# Reshaping a nanobody against a cold shock domain

The surface this nanobody covers is a set of strands rich in aromatic side chains, bordered by lysines, an arginine and a couple of aspartates. It belongs to a cold shock domain-containing protein from Gammaproteobacteria.

Target sequence: MLTAVLLTSTTSAPADDEDEDEETAEYDSDDFEEGTVKWFNTKKGYGFITRDQGDDIFVHFRNIKGQGRRSLNDGQKVTYVVIEGDKGLQADHVSPLG

Starting nanobody: EVQLVESGGGLVQPGGSLTLSCAASGFTSRIVDYAWYRQAPGKKRELVAGVDFFGDTRYMDSVKGRFTISRDNAKNSVYLQMNSLRAEDTAVYYCAAEEISPDRGITDYWGQGTLVTVSS

Modelled complex:
């Protein structure tokens, strides 16, 4: 049971649900959102996902599920959770949808 | 307007130490990387040290063990601690920052530079 969450940048993100473990924490299915990769720069290892509600959220390759240097394709549909990072909200547990 | 302001340069004897500072302001999006570059007269600008979004650092070979880069995200600042300075470290040192935004993509900004002179 996990989550965490918070908050609070100038974008309207839903807050909350739960959890507390290290990088391997599990999230409930209710914590996951769907979105579409806006762009991802493979050399730099980061980019943005457009959330279904319309705003954009940052994604780094380390927050994409898998091994090694992970990447995403522009226009790819994904699922992810929203977490609070150092400079605002970011995507975590990012996986291809379908 | 985005500004990077370096400070801490000066004249120092071989074997001495200096700390360079760089304060970033005017960013409206996320800064993902900071770096220090240097340029000696007549030479090309070269990467000295970098620190990425996760805090992982990298250094050119000739400064490993002598220089330490660090960042303070709360102050939007990056630092270069330079120890055991040598004459070949004499250069203008430039702070660089990489801003990322969903609409503009990746943008690099540069400071004006601060002179470090290592001389007997």
């Amino acid at each position: 049971m996990l989550t965490a969450v918070l908050l609070t940048s100038t974008t309207s993100a839903p807050a909350d649900d739960e959890d507390e473990d290290e990088e391997t924490a599990e999230y409930d299915s209710d914590d996951f959102e769907e979105g579409t990769v806006k762009w991802f720069n493979t050399k730099k290892g980061y980019g943005f996902i457009t959330r279904d509600q319309g705003d954009d959220i940052f994604v780094h390759f380390r927050n994409i599920k898998g091994q090694g240097r992970r990447s995403l394709n522009d226009g790819q549909k994904v699922t992810y959770v929203v977490i609070e990072g150092d400079k605002g909200l970011q995507a975590d547990h990012v996986s291809p949808l379908g | 307007e985005v500004q990077l302001v370096e400070s801490g340069g000066g004249l120092v004897q071989p074997g001495g130490s200096l700390t360079l500072s760089c304060a970033a302001s005017g960013f409206t999006s996320r800064i993902v990387d900071y770096a220090w570059y240097r340029q000696a007269p007549g030479k090309k600008r070269e990467l000295v040290a970098g620190v990425d979004f996760f805090g992982d650092t990298r250094y050119m070979d000739s400064v490993k063990g002598r220089f330490t880069i660090s960042r303070d995200n709360a102050k939007n600042s990056v630092y270069l601690q330079m120890n055991s300075l040598r004459a070949e470290d004499t250069a203008v040192y430039y702070c660089a920052a990489e801003e990322i935004s969903p609409d503009r993509g990746i943008t690099d900004y540069w400071g004006q530079g601060t002179l470090v002179t290592v001389s007997s």

Numbering runs sequentially along each chain, not by an antibody scheme. At the outset, the binder's CDR3 lies over the target's W39, Y46 and F48, CDR1 reaches its F58 and K87, and CDR2 meets its H60 and R62. Every structure and verdict here reflects how a prediction model sees the interface, and none is a laboratory measurement. Each trial makes one or two swaps in the parent, the best design so far.

## 1. I31R

The binder's I31, in CDR1, has no steady contact with the target. What happens if it becomes arginine?

The design ranks better and becomes the parent. R31 rests against the target's F58 and hydrogen bonds to the backbone of its K87. The pose shifts, and binder R30 gives up target F58 and L89. Arginine probably suits this spot because it can both lie along a ring and reach a backbone carbonyl.

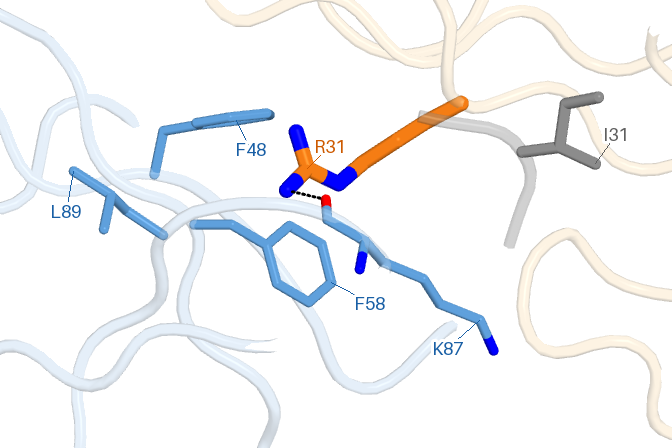
I31R, with the old side chain in gray, the new one in orange, and target F48, F58, K87 and L89 in blue. Dashes in these pictures mark polar contacts in a single prediction; the description keeps to bonds found in a majority of the models.

## 2. F53W and E98R

In CDR2, F53 leans on the target's F58, while E98 in CDR3 forms a salt bridge with its K44. How do a larger ring and a reversed charge fare?

They rank far worse, and the binder can no longer be placed with confidence. Arginine facing lysine is a plausible cause, though the bulk of tryptophan may also contribute.

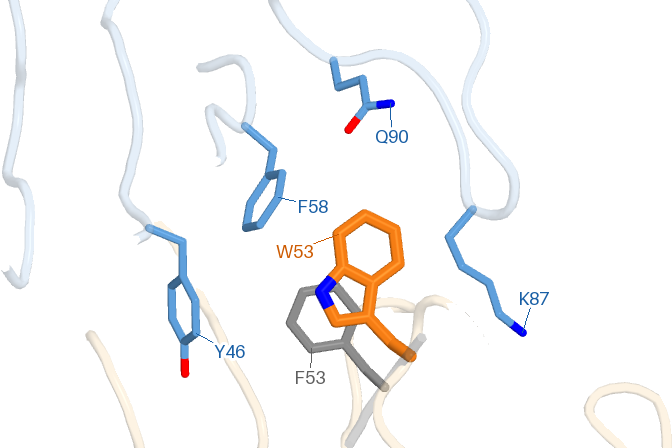
F53W beside target Y46, F58, K87 and Q90.

## 3. S101F and P102Y

CDR3's S101 and P102 both make backbone hydrogen bonds to the target's W39, and the proline also touches its F48 and D56. Does an aromatic surface welcome two more rings?

The pair is predicted to be very harmful, leaving no reliable pose. Added bulk or the loss of proline's stiffness may disturb the loop that presents those backbone bonds.

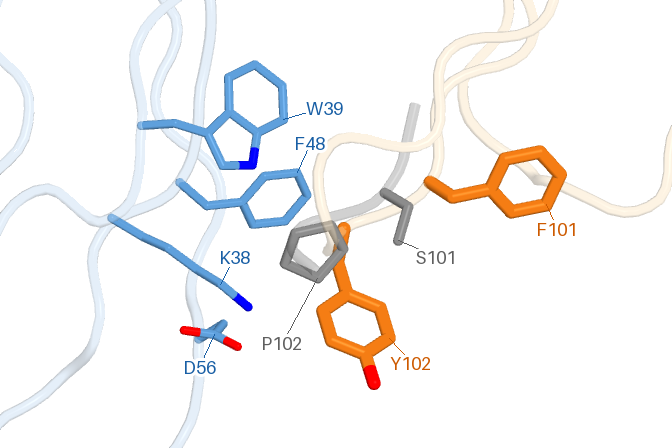
S101F and P102Y with target K38, W39, F48 and D56.

## 4. F54M and I100F

The binder's F54 covers target F58 and H60, and its I100 sits against target W39 and Y46. What if CDR2 loses a ring and CDR3 gains one?

The modelled interaction gets much weaker. With no trustworthy pose to inspect, this trial alone cannot say which swap is responsible.

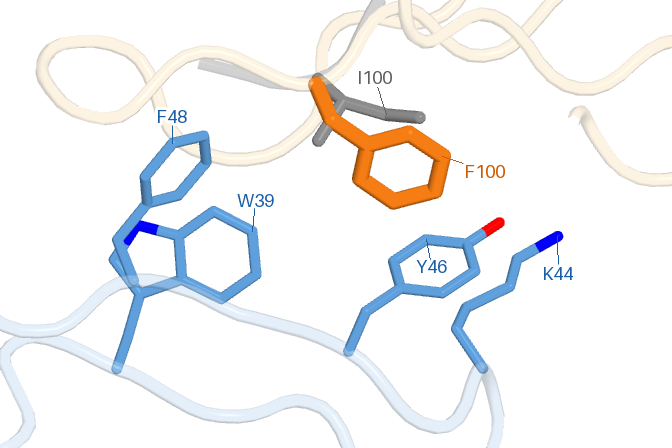
I100F among target W39, K44, Y46 and F48.

## 5. F53D and F54W

Both CDR2 phenylalanines touch the target's F58, and F54 also meets its H60. What comes of an acid and a tryptophan in their place?

The pair is predicted to be harmless but no real gain, so the parent stays. In a shifted pose, D53 forms a salt bridge with target K87, and W54 spans target Y46, F58 and H60. These gains may merely repay the lost phenylalanine contacts.

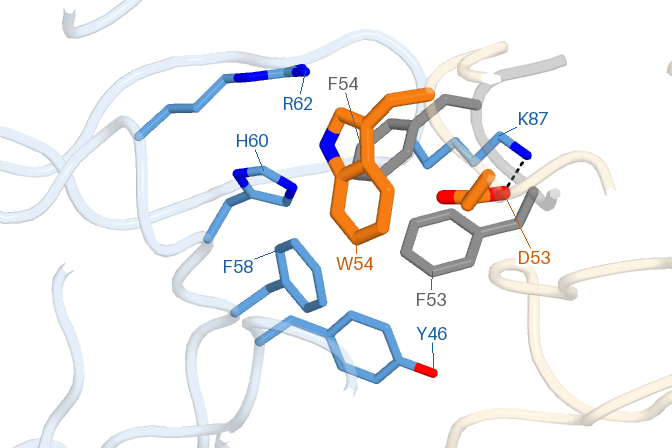
F53D and F54W with target Y46, F58, H60, R62 and K87.

## 6. F54M and S101T

The parent's F54 lies on target F58 and H60, and its S101 backbone bonds to target W39. How does methionine at 54 do alongside threonine at 101?

This version ranks better, and both swaps are carried forward. M54 keeps the H60 contact, T101 only grazes target W39 and F48, and binder R30 gains target K87 and the backbone of D86. A flexible methionine may let the loops settle, but neither swap can claim the credit alone.

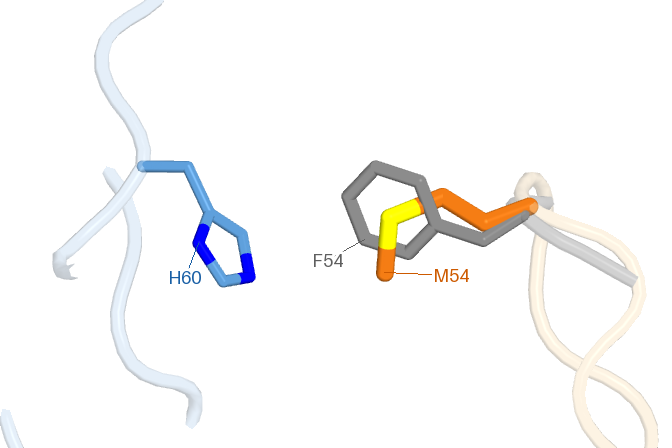
F54M near target H60, with the old binder laid onto the new pose.

## 7. A97H

At the base of CDR3, A97 makes no lasting contact with the target. Is there room for histidine?

Apparently not, as the design ranks far worse. H97 finds no steady partner either, yet the pose moves. Contacts do not explain the loss, though a larger residue might crowd the loop from within.

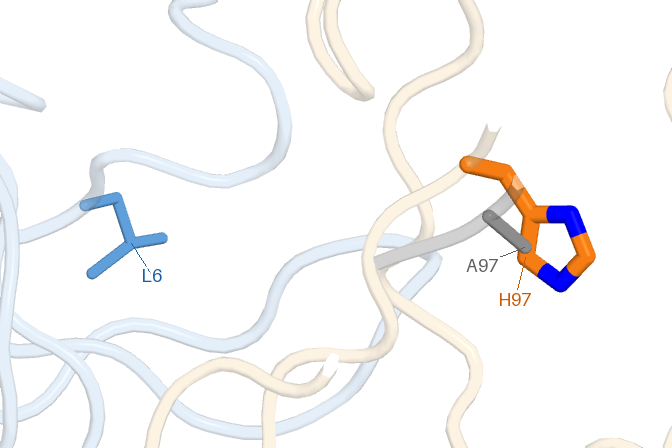
A97H with target L6.

## 8. R31Y and R58E

The binder's R31 now lies against target F58 and K87, while its R58, in CDR2, has no regular partner. What do tyrosine and glutamate bring?

They bring a much weaker modelled interaction. Y31 meets target F48 and F58, and E58 stays unengaged. The pose shifts and binder R30 loses its bond to target D86, suggesting that ring contact alone does not replace arginine, although R58E may share the blame.

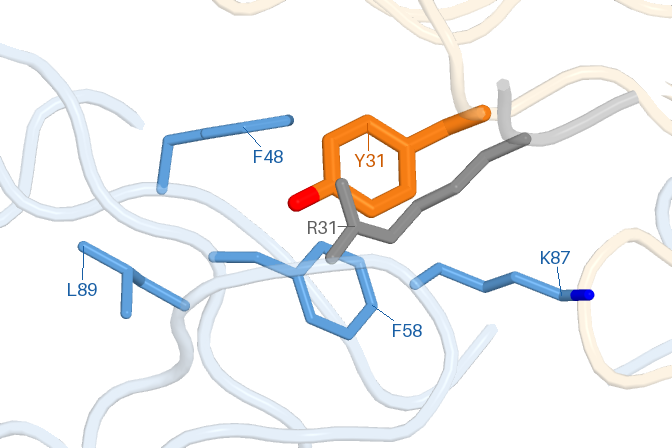
R31Y beside target F48, F58, K87 and L89.

## 9. V51W and P102W

CDR2's V51 has no steady target contact, whereas CDR3's P102 bonds to target W39 and touches target F48 and D56. What if both become tryptophan?

The design ranks worse. W102 keeps proline's contacts and adds target K38 and T50, while W51 adds none. Binder D103, however, loses its salt bridge to K38. That loss, or strain from either large ring, may outweigh the added packing.

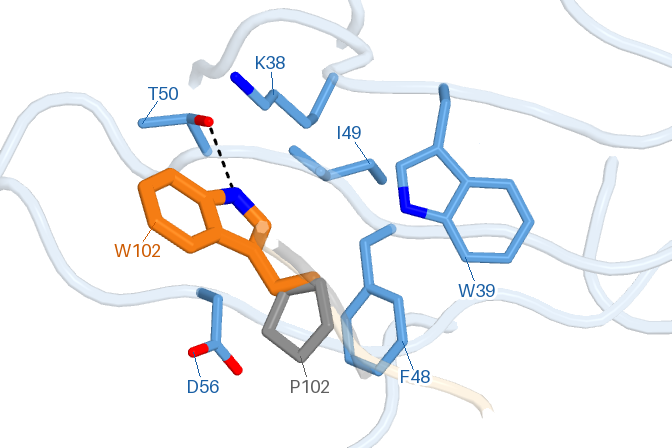
P102W with target K38, W39, F48, I49, T50 and D56.

## 10. P102T

Can a small threonine, with no other swap, take over P102's place against target W39, F48 and D56?

The swap is predicted to be very harmful. T102 retains those partners and adds a backbone hydrogen bond to target K38, but the pose shifts. Since the contacts survive, proline's value probably lies in how it restricts the shape of CDR3.

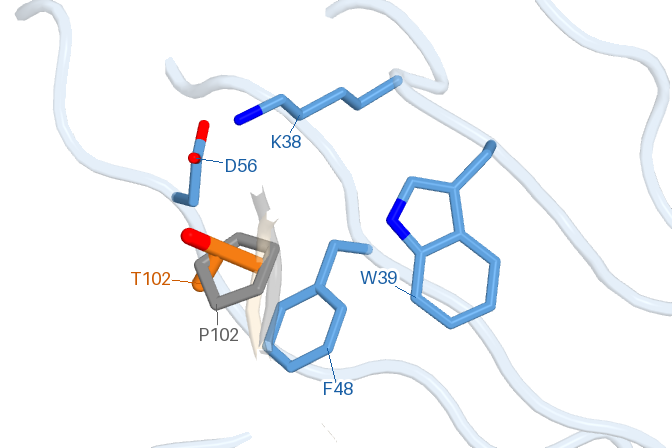
P102T beside target K38, W39, F48 and D56.

## 11. D52S and D56S

In the binder's CDR2, D52 has no consistent target contact and D56 just brushes target T10. Does trading both acids for serine matter?

It does: the modelled interaction gets weaker. S52 remains unengaged, and S56 skims target A15 and D16. Such faint contacts offer no clear explanation.

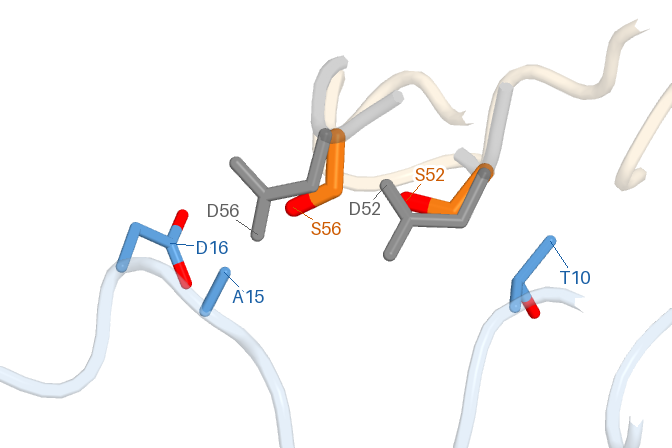
D52S and D56S with target T10, A15 and D16.

## 12. R30S and I106P

CDR1's R30 holds the target's D86 backbone and K87, while CDR3's I106 rests on its N41, K44 and Y46. How do serine and proline compare?

They rank far worse. S30 still touches K87 and bonds to its backbone, but P106 loses steady contact, and in the altered pose binder I100 leaves target W39. Lost CDR3 packing is a likely cause, though the swaps are not separated.

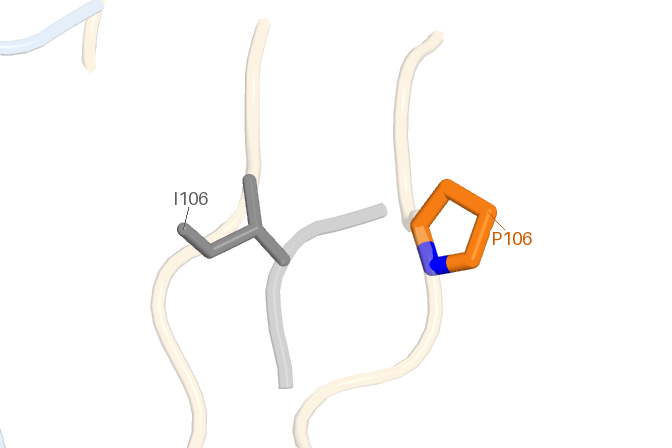
I106P, with the old binder laid onto the new pose and no target residue near enough to draw.

## 13. F53E and M54L

The parent's F53 touches target Y46 and F58, and its M54 touches target H60. What follows from glutamate and leucine here?

The modelled interaction becomes far weaker. L54 stays on H60, and E53 makes a salt bridge and a backbone bond with target K87. The binder shifts, and its R30 releases target D86. An exposed charge pair may be too little compensation for what is lost in this combination.

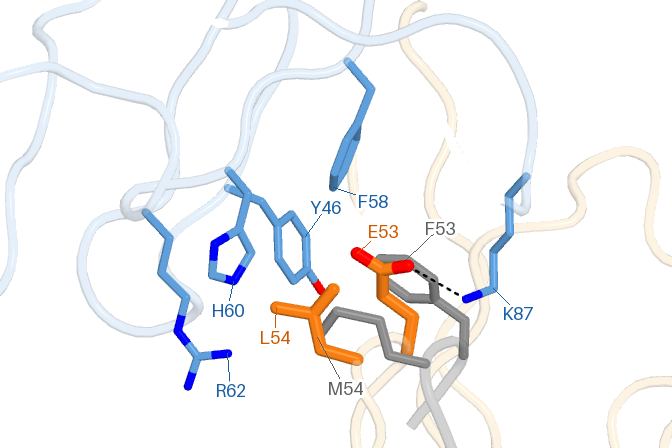
F53E and M54L with target Y46, F58, H60, R62 and K87.

## 14. T101M and P102H

In CDR3, T101 lightly touches target W39 and F48, and P102 engages both of these and target D56. Could methionine and histidine serve here?

Together they are predicted to be very harmful, and no dependable pose emerges. The result fits the idea that this loop needs its proline, though M101 may add to the damage.

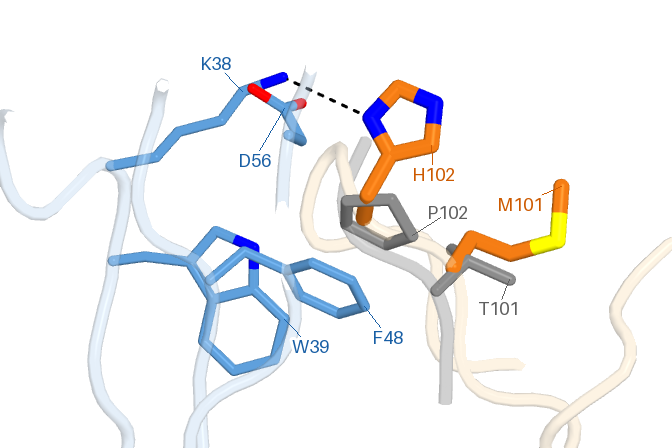
T101M and P102H near target K38, W39, F48 and D56.

## 15. F53V and D108E

The binder's F53 sits on target Y46 and F58, and its D108, in CDR3, grazes target M1 and L2. What about a smaller hydrophobic residue and a longer acid?

The pair is predicted to be helpful and enters the parent. V53 touches target Y46 and K87, with a backbone bond to the latter, while E108 has no steady contact. In the new pose, binder R31 bonds to target L89's backbone, binder D33 meets Y46, and binder D56 pairs with target R62. Valine may make room for this seating, though its effect is not isolated.

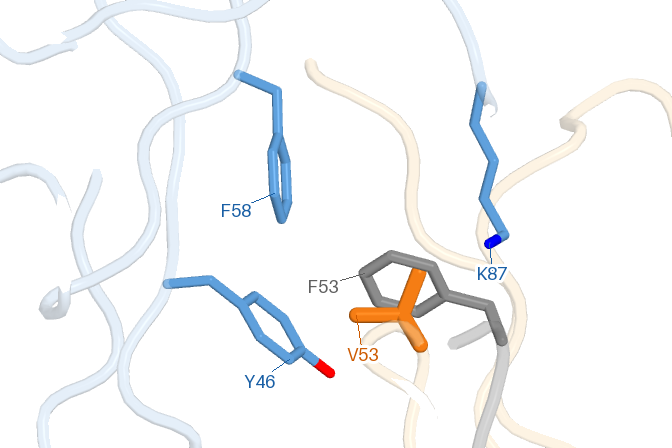
F53V beside target Y46, F58 and K87.

## 16. I100F

CDR3's I100 nestles among the target's W39, Y46 and F48. What does phenylalanine do on its own?

It ranks far worse. F100 keeps Y46 but trades the other two rings for target K44, and as the pose shifts binder I106 loses Y46. Branched isoleucine seems to fit this cluster better than a flat ring, which may also explain trial 4.

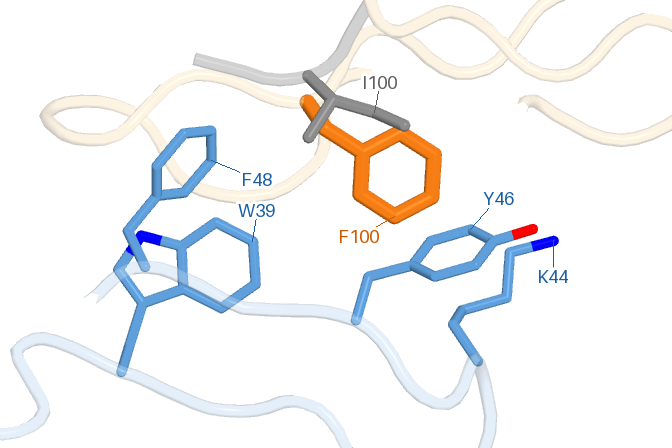
I100F with target W39, K44, Y46 and F48.

## 17. R31S and T101V

The binder's R31 contacts target F58, K87 and the L89 backbone, while its T101 skims target W39 and F48. What is the effect of serine and valine?

The design ranks far worse, and its placement becomes uncertain. Serine's short reach is the likelier cause, since valine is close to threonine in shape, but either swap could contribute.

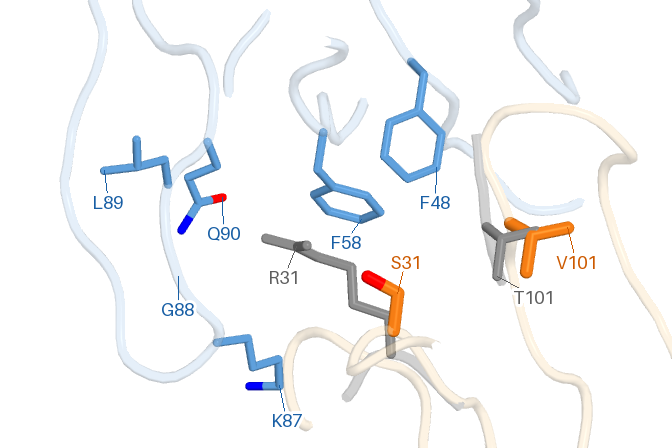
R31S and T101V with target F48, F58, K87, G88, L89 and Q90.

## 18. V32I and D33E

In CDR1, V32 has no steady partner, while D33 forms a salt bridge with target K44 and both touches and hydrogen bonds to target Y46. Does one more carbon on each make a difference?

The modelled interaction gets stronger, and both swaps are kept. E33 has the same partners, I32 still has none, and binder V53 stops resting on target K87. The contacts leave the gain unexplained, though glutamate might reach its partners more comfortably.

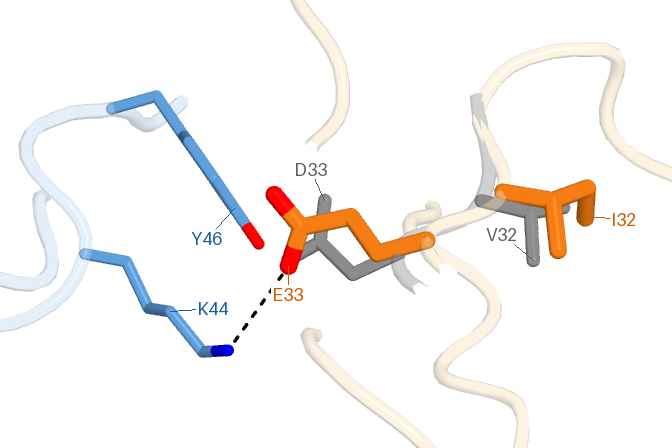
V32I and D33E beside target K44 and Y46.

## 19. R31V

The parent's R31 still lies on target F58 and K87 and bonds to the backbone of target L89. Can a compact valine do the job?

This swap is predicted to be very harmful. V31 makes no steady contact, the pose shifts, and binder R30 takes over F58 and L89. Meanwhile binder E33 loses target K44 and Y46, suggesting that R31 helps position all of CDR1.

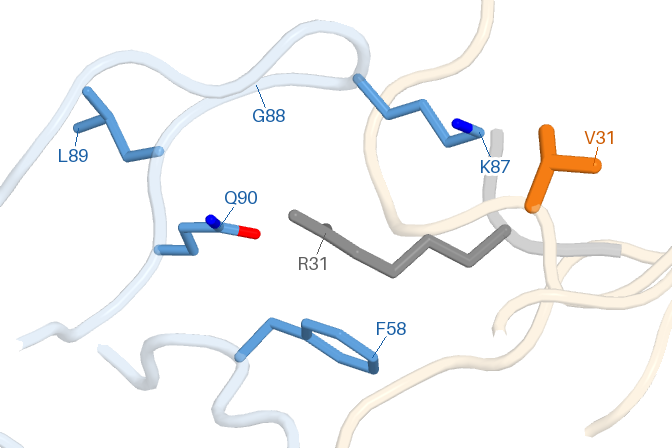
R31V with target F58, K87, G88, L89 and Q90.

## What the target wants

The best design is the parent from trial 18, carrying I31R, V32I, D33E, F53V, F54M, S101T and D108E. It ranks far better than the start, and its interface is predicted with confidence.

Final nanobody: EVQLVESGGGLVQPGGSLTLSCAASGFTSRRIEYAWYRQAPGKKRELVAGVDVMGDTRYMDSVKGRFTISRDNAKNSVYLQMNSLRAEDTAVYYCAAEEITPDRGITEYWGQGTLVTVSS

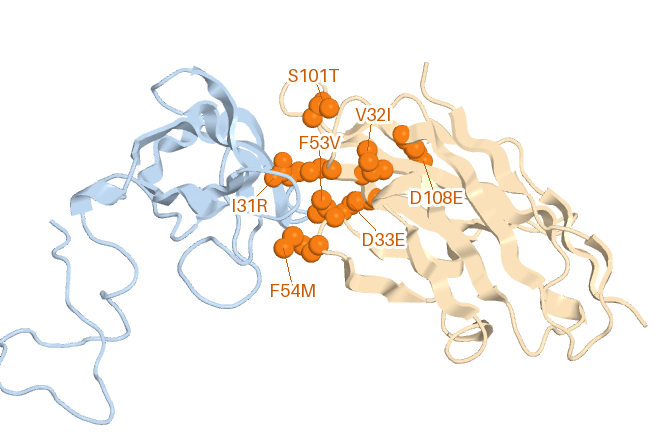
The final complex, with the target pale blue, the binder pale orange and side chains that differ from the start as orange spheres.

The predictions favor compact aliphatic side chains over the target's aromatic face. In CDR3, I100 fits among target W39, Y46 and F48, P102 presents a backbone bond to W39, and I106 covers target N41, K44 and Y46. In CDR2, V53 meets target Y46 and F58 and M54 meets target H60, although each arrives with a second swap.

Around this core, they favor arginine at binder position 31, reaching target F58, K87 and the L89 backbone, with R30 beside it. Acids face the basic rim: binder E33 and E98 pair with target K44, binder D56 with target R62, and binder D103 with target K38.

They disfavor replacing the binder's R31 or P102, and putting a ring at its positions 97 or 100. An added contact is no guarantee of a better rank, and keeping the shape of CDR3 appears to matter more.